# Nanobody substitutions against an XRE family transcriptional regulator

The target is an XRE family transcriptional regulator from Faecalibacterium.

Target sequence: MDFPTKIKMAEAVAKVKEAELARRMDTTPQAFNQRMKTGKFKYEELEQMAQAMGAELVVNFRFPDGTEV

Starting nanobody, numbered sequentially along the chain: QVQLQQSGGGLVQAGGSLRLSCAASGRTSSIQDFGWFRQAPGKEREFVGGIDWNTGSTTYADSVRGRFTISRDDAKATVYLQMNSLKPEDTAVYYCATVVRPSSSPSGGVELIWGQGTQVTVSS

The predicted pose of the binder on its target:
Amino acid sequence: MDFPTKIKMAEAVAKVKEAELARRMDTTPQAFNQRMKTGKFKYEELEQMAQAMGAELVVNFRFPDGTEV
Amino acid sequence: QVQLQQSGGGLVQAGGSLRLSCAASGRTSSIQDFGWFRQAPGKEREFVGGIDWNTGSTTYADSVRGRFTISRDDAKATVYLQMNSLKPEDTAVYYCATVVRPSSSPSGGVELIWGQGTQVTVSS
């Protein structure tokens, strides 16, 4: 999994331009773009981002037998 | 660079089936994710379903769940949308989209690339 990859797809689903997402995250498009290149986001930032796009953040661990928690 | 070429649309009677294709070309090793979207006349684009390129896991919008199936052919860098039990409300232009990482460096960004669209028309 790659956070920037999932964020890009989520932006498309939500129809939120990345510059607007940056604004909702209280940052500039340039600063947000740098974060997208590193991919380093805290859990709380991902939750805020999900809410900004009208989504819910879901985190699961999936085991080889198909169990998820 | 990655380009997406779509095919497989057309006119079909309600209850029928169609299979859409989305073939990627160029630096296909950069592909990370795929999604299918659609836009009916006078309506906003909506998500149809997607496939996580790393896990193969699929997800679908409620309106198509159980009727549409996404699959892929890794060797051809092609994603398919099998559309069964089609309804007039499925009439739309269908778009595939992919998220790619054009650079092998982790410091490189990701990019969303769209296919050209294909018309699906379902008559009653």

All structures and binding effects described here are computed, not measured.

## D33L/V110Y

The starting nanobody is the first reference. Its D33, in CDR1, lies against target T5 and M9 and forms a salt bridge with K6, while its V110, in CDR3, rests on target P4 and K8. One would expect the D33L/V110Y variant to bind more tightly, and it becomes the reference.

L33 gives up the salt bridge but covers target M1, T5 and M9. Y110 spreads over target D2, P4, T5 and K8 and hydrogen-bonds to D2. Nearby, binder Q32 moves from target T5 to M1, and binder D52 loses its salt bridge with K6. Broader nonpolar contact probably outweighs the lost charge pairs, though neither substitution can be credited separately.

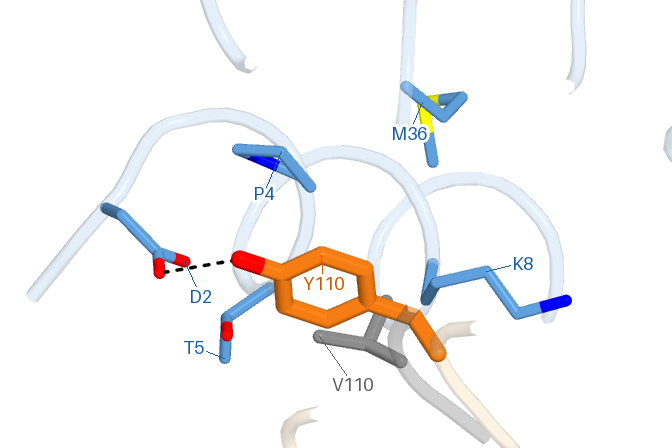
V110Y beside target D2, P4, T5, K8 and M36, with the old side chain gray, the new one orange and target residues blue. Here and below, any dashes link polar atoms that lie close in one sampled model; a bond that most other predictions lack is treated as absent in the text.

## T98I/V99Q

In CDR3, T98 grazes target M9, and V99 sits against target T5 and K8. When T98I/V99Q is applied, contact with the target should weaken sharply.

No reliable binding arrangement emerges. Glutamine may be too long and polar for the space valine fills against the helix, but T98I could also contribute.

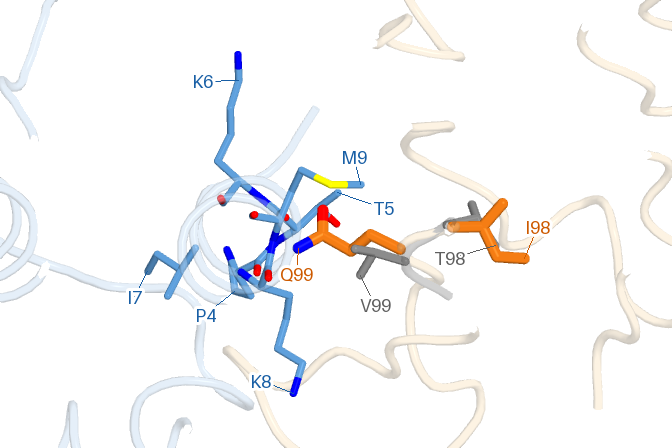
T98I/V99Q laid onto the reference pose, with target residues P4 through M9.

## G35R/G108A

Binder G35, in CDR1, has marginal contact with target M9, as does G108, in CDR3, with target K37. Carrying G35R/G108A, the modelled complex appears far less stable than the reference.

The nanobody cannot be placed with confidence. Arginine plausibly crowds M9, and alanine could restrict the CDR3 backbone.

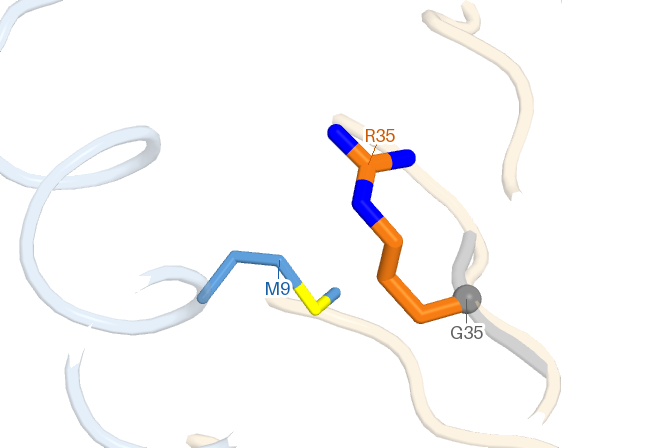
G35R laid onto the reference pose, beside target M9.

## D52V/L112H

D52, in CDR2, now rests against target M1, and L112, in CDR3, skims target K8 and A12. Incorporating D52V/L112H is predicted to reduce affinity greatly.

The binding geometry is uncertain. One substitution removes a charge and the other makes a nonpolar site more polar, and their effects cannot be separated.

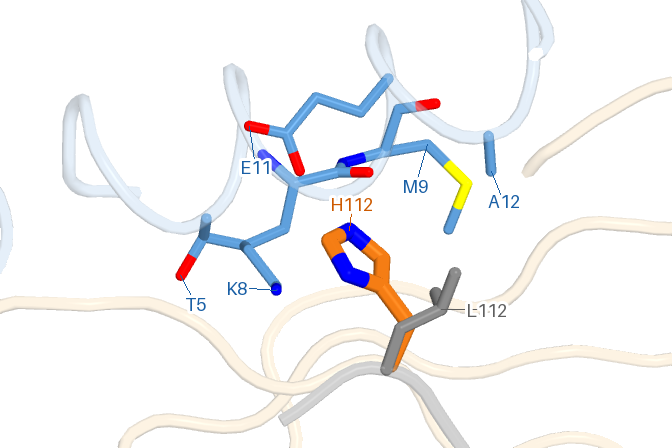
L112H laid onto the reference pose, with target T5, K8, M9, E11 and A12.

## G35F/Y110F

Binder G35 lies just within reach of target M9, while Y110 covers target D2, P4, T5 and K8 and hydrogen-bonds to D2. Against the target, the G35F/Y110F form is predicted to perform far worse than the reference.

No dependable model of the complex results. Phenylalanine lacks the hydroxyl that lets tyrosine bond to D2, and at position 35 it adds a ring where there was no side chain. Either could be costly.

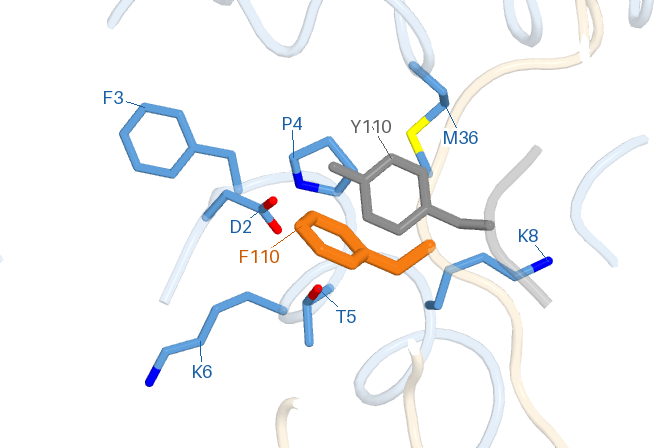
Y110F laid onto the reference pose, with target D2, P4, T5, K8 and their neighbors.

## Y110M/E111Y

This variant replaces binder Y110, with its bond to target D2, and the adjacent E111, which only brushes target K8. One would expect Y110M/E111Y to bind much more weakly than the reference.

M110 still lies against target P4, T5 and K8 and makes a backbone hydrogen bond with K8, but loses D2. Y111 remains peripheral. Losing the ring and its bond may be responsible, as may removing a negative charge near K8.

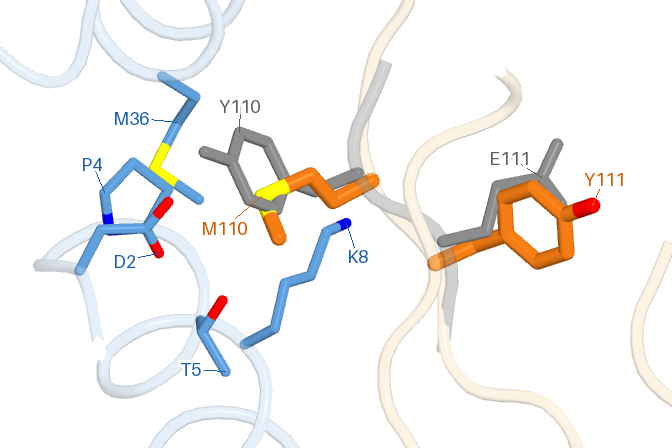
Y110M/E111Y with target D2, P4, T5, K8 and M36.

## S107D

Binder S107, in CDR3, makes glancing contact with target K37. When S107D is applied, contact with the target should weaken greatly.

D107 forms no salt bridge and stays at the fringe of K37. Elsewhere, binder Q32 loses target M1, and binder R45 loses its backbone hydrogen bond with target K15. These losses hint at a wider disturbance: placing opposite charges near each other does not guarantee a useful pair.

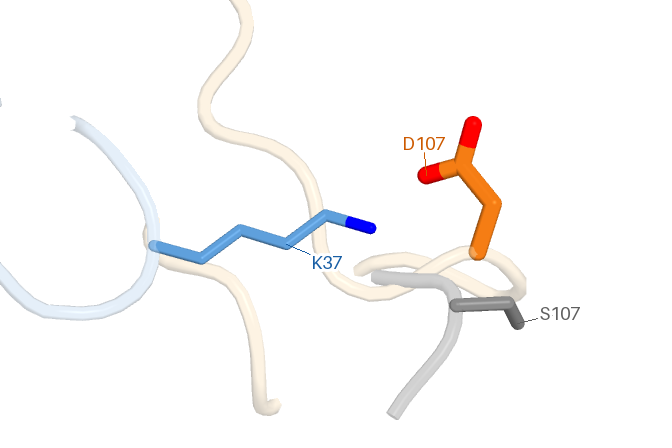
S107D beside target K37.

## R101H

Binder R101, in CDR3, forms a salt bridge with target D2. Carrying R101H, the modelled complex appears more stable than the reference. This variant, which retains L33 and Y110, becomes the new reference.

H101 hardly reaches D2, so the contacts do not explain the gain. One possibility is that a shorter side chain eases crowding around D2, which binder Y110 also engages.

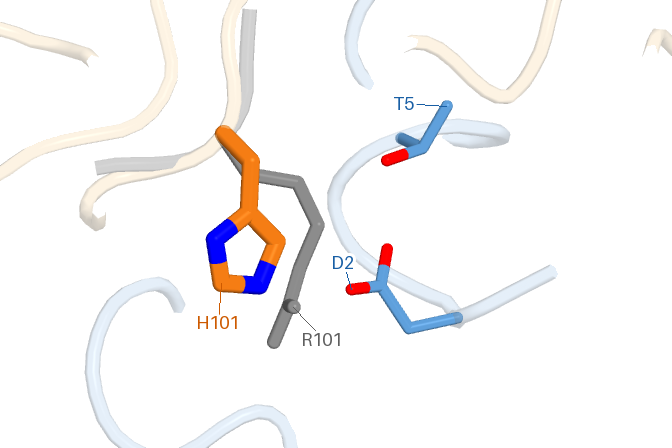
R101H with target D2 and T5.

## V99L/Y110N

In the new reference, binder V99 lies against target T5 and K8, and Y110 against target D2, P4 and K8, still bonded to D2. Incorporating V99L/Y110N is predicted to reduce affinity severely.

The model settles on no trustworthy arrangement. Asparagine can form hydrogen bonds but lacks tyrosine's reach and flat surface. Leucine, like glutamine earlier, may be too long for position 99, although neither is tested alone.

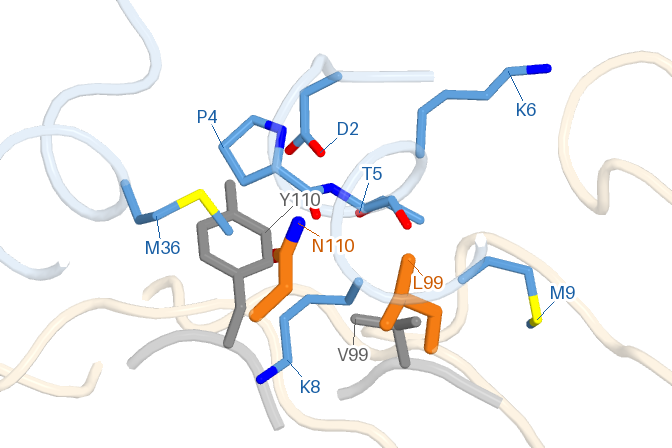
V99L/Y110N laid onto the reference pose, with target D2, P4, T5, K8, M9 and their neighbors.

## L33F/G35I

Binder L33 nestles against target M1, T5 and M9, and G35 lies at the edge of M9. The G35I-containing double variant, L33F/G35I, is predicted to perform far worse than the reference.

Its placement on the target is unresolved. Both substitutions add bulk near M9, so overfilling is a reasonable inference even though the chemistry stays nonpolar.

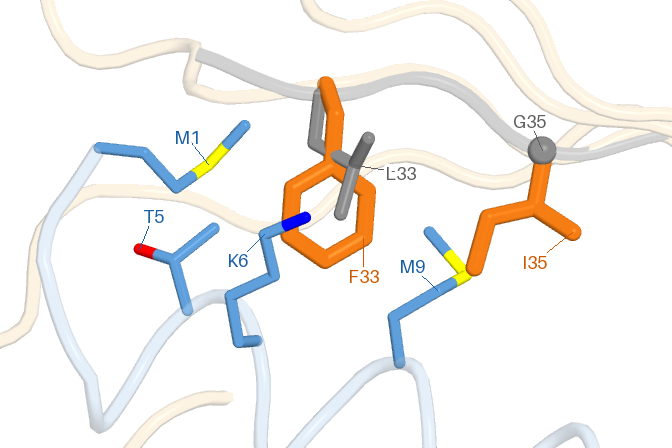
L33F/G35I laid onto the reference pose, with target M1, T5, K6 and M9.

## G35M

Here binder G35, with its faint contact to target M9, changes alone. One would expect the G35M variant to bind much more weakly than the reference.

M35 reaches target M9 and A12, but the nanobody shifts. Binder Q32 loses its contact with target M1 and its hydrogen bonds to the D2 backbone and T5. Binder L33 gains target K8, while binder D52 meets target T5 and comes close to the like-charged D2. Glycine probably allows a close approach that bulky side chains prevent, consistent with the arginine, phenylalanine and isoleucine variants.

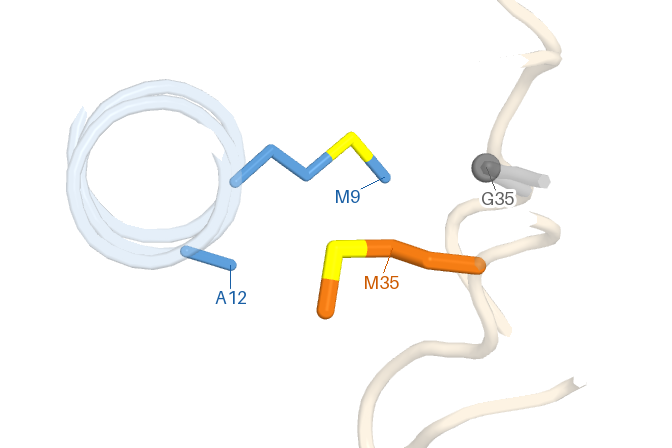
G35M with target M9 and A12.

## Y110R

Binder Y110, which hydrogen-bonds to target D2 and rests on P4 and K8, is now the only residue changed. When Y110R is applied, contact with the target should weaken markedly.

R110 forms a salt bridge with D2 and keeps P4 and K8, so the contacts alone do not account for the loss. A rigid, neutral ring may suit this surface better than a flexible chain that brings positive charge near target K8.

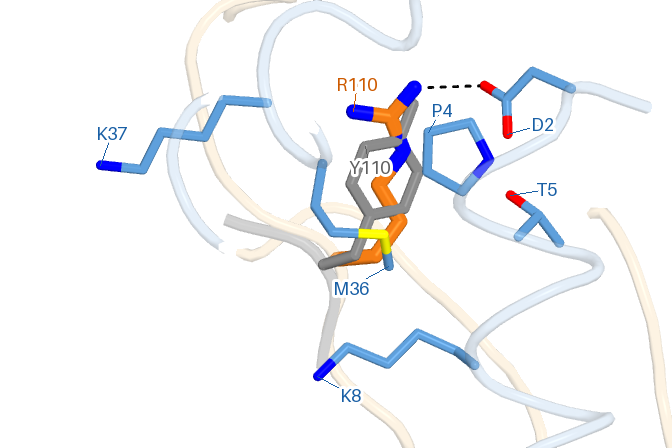
Y110R with target D2, P4, T5, K8, M36 and K37.

## A97F/Y110F

Binder A97, at the base of CDR3, is barely in contact with target M9, while Y110 bonds to target D2. Carrying A97F/Y110F, the modelled complex appears much less stable than the reference.

No binding mode is predicted with confidence. Again the loss of the hydroxyl accompanies added bulk near M9, so the value of the hydroxyl itself remains open.

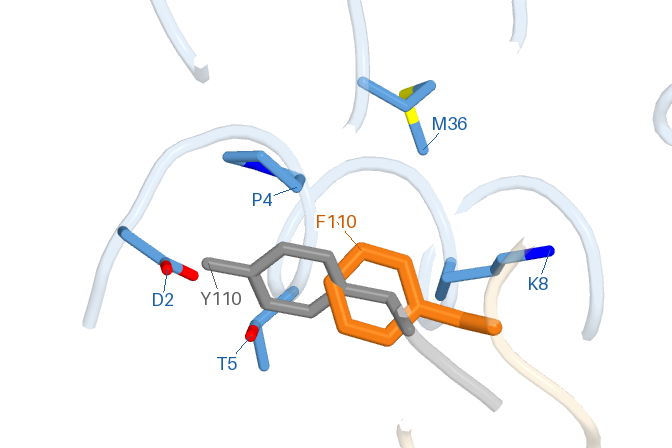
Y110F with target D2, P4, T5, K8 and M36.

## D52S

Binder D52 lies against target M1. Incorporating D52S is predicted to reduce affinity.

The shorter S52 only grazes M1. Binder Q32 gains a hydrogen bond to the target's M1 backbone but loses the one to T5. Aspartate may help both by contacting M1 and by keeping Q32 in position.

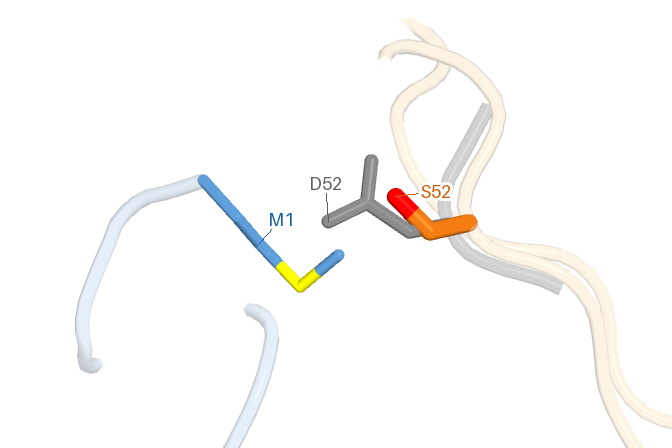
D52S beside target M1.

## Y110K/L112Y

Binder Y110 spans target D2, P4 and K8, and L112 lightly contacts target K8, M9 and A12. The Y110K/L112Y form is predicted to perform far worse than the reference.

The complex has no well-defined geometry. Lysine, like arginine, trades the ring for a positive charge near K8, while tyrosine at 112 may crowd the helix.

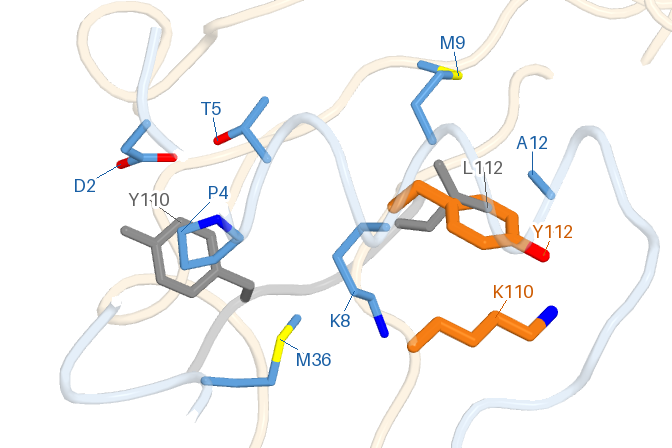
Y110K/L112Y laid onto the reference pose, with target D2, P4, K8, M9, A12 and their neighbors.

## Q32V

Binder Q32, in CDR1, rests on target M1 and hydrogen-bonds to T5 and to both the backbone and side chain of D2. One would expect the Q32V variant to bind far more weakly than the reference.

V32 merely lies against T5. Its short, nonpolar side chain cannot replace the amide's hydrogen bonds, which likely secure the target's N-terminus.

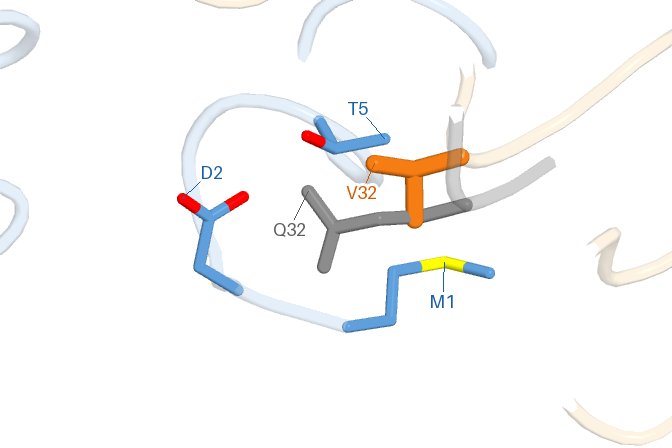
Q32V with target M1, D2 and T5.

## Y110A/E111G

Binder Y110 contacts target D2, P4 and K8, and E111 sits at the margin of K8. When Y110A/E111G is applied, contact with the target should weaken drastically.

The prediction offers no credible placement. Alanine removes the ring and hydroxyl, while glycine removes a charge and may loosen CDR3.

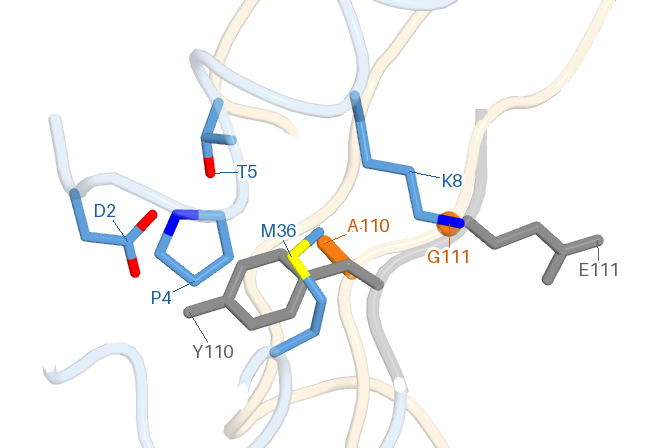
Y110A/E111G with target D2, P4, T5, K8 and M36.

## Y110E/E111Q

The same binder pair changes: Y110, bonded to target D2, and E111, near target K8. Carrying Y110E/E111Q, the modelled complex appears far less stable than the reference.

How this variant would sit is unclear. Glutamate at 110 could be repelled by D2 and lacks a ring to cover P4, though E111Q may share responsibility.

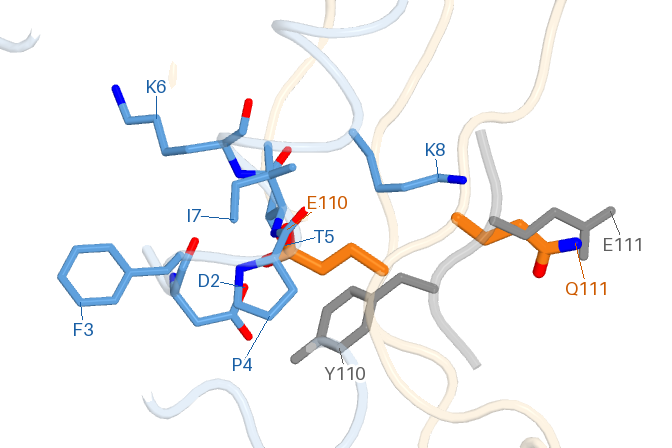
Y110E/E111Q laid onto the reference pose, with target residues D2 through K8.

## What the target wants from a binder

The best design overall carries D33L/R101H/V110Y. It is predicted to bind far better than the starting nanobody, with moderate confidence in the modelled interface.

Final sequence: QVQLQQSGGGLVQAGGSLRLSCAASGRTSSIQLFGWFRQAPGKEREFVGGIDWNTGSTTYADSVRGRFTISRDDAKATVYLQMNSLKPEDTAVYYCATVVHPSSSPSGGYELIWGQGTQVTVSS

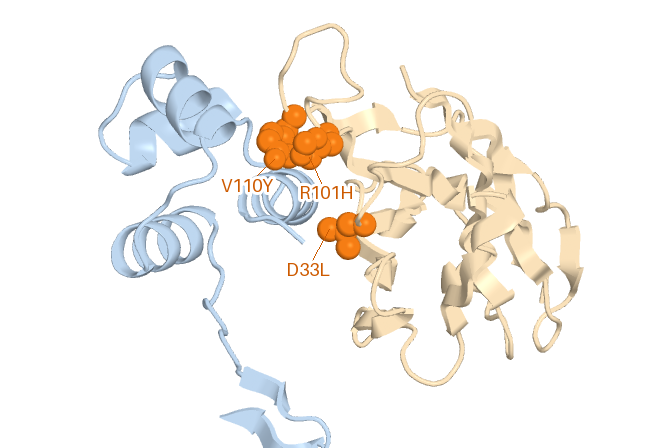
The whole final complex, with the target pale blue, the binder pale orange and side chains that differ from the start shown as orange spheres.

The predictions favor hydrogen bonds around the target's N-terminus and closely fitted nonpolar contact along the following helix. On the binder, that means glutamine at 32 to bond with target D2 and T5, leucine at 33 to cover M1, T5 and M9, and tyrosine at 110 to bond with D2 while lying over P4 and K8. Compact V99 fits against target T5 and K8. Aspartate is preferred to serine at 52, histidine to arginine at 101, and serine to aspartate at 107.

The framework supplies the rest, although no variant tests it. Binder F37, F47 and W114 together cover target M9, A12 and V13, E44 forms a salt bridge with target K15, and R45 hydrogen-bonds with target A12 and K15.

The predictions argue against bulk at binder position 35, which faces target M9, and against replacing Q32 or Y110. They also give no reason to pursue salt bridges for their own sake: both improved variants give one up, whereas Y110R gains one and is predicted to bind much more weakly.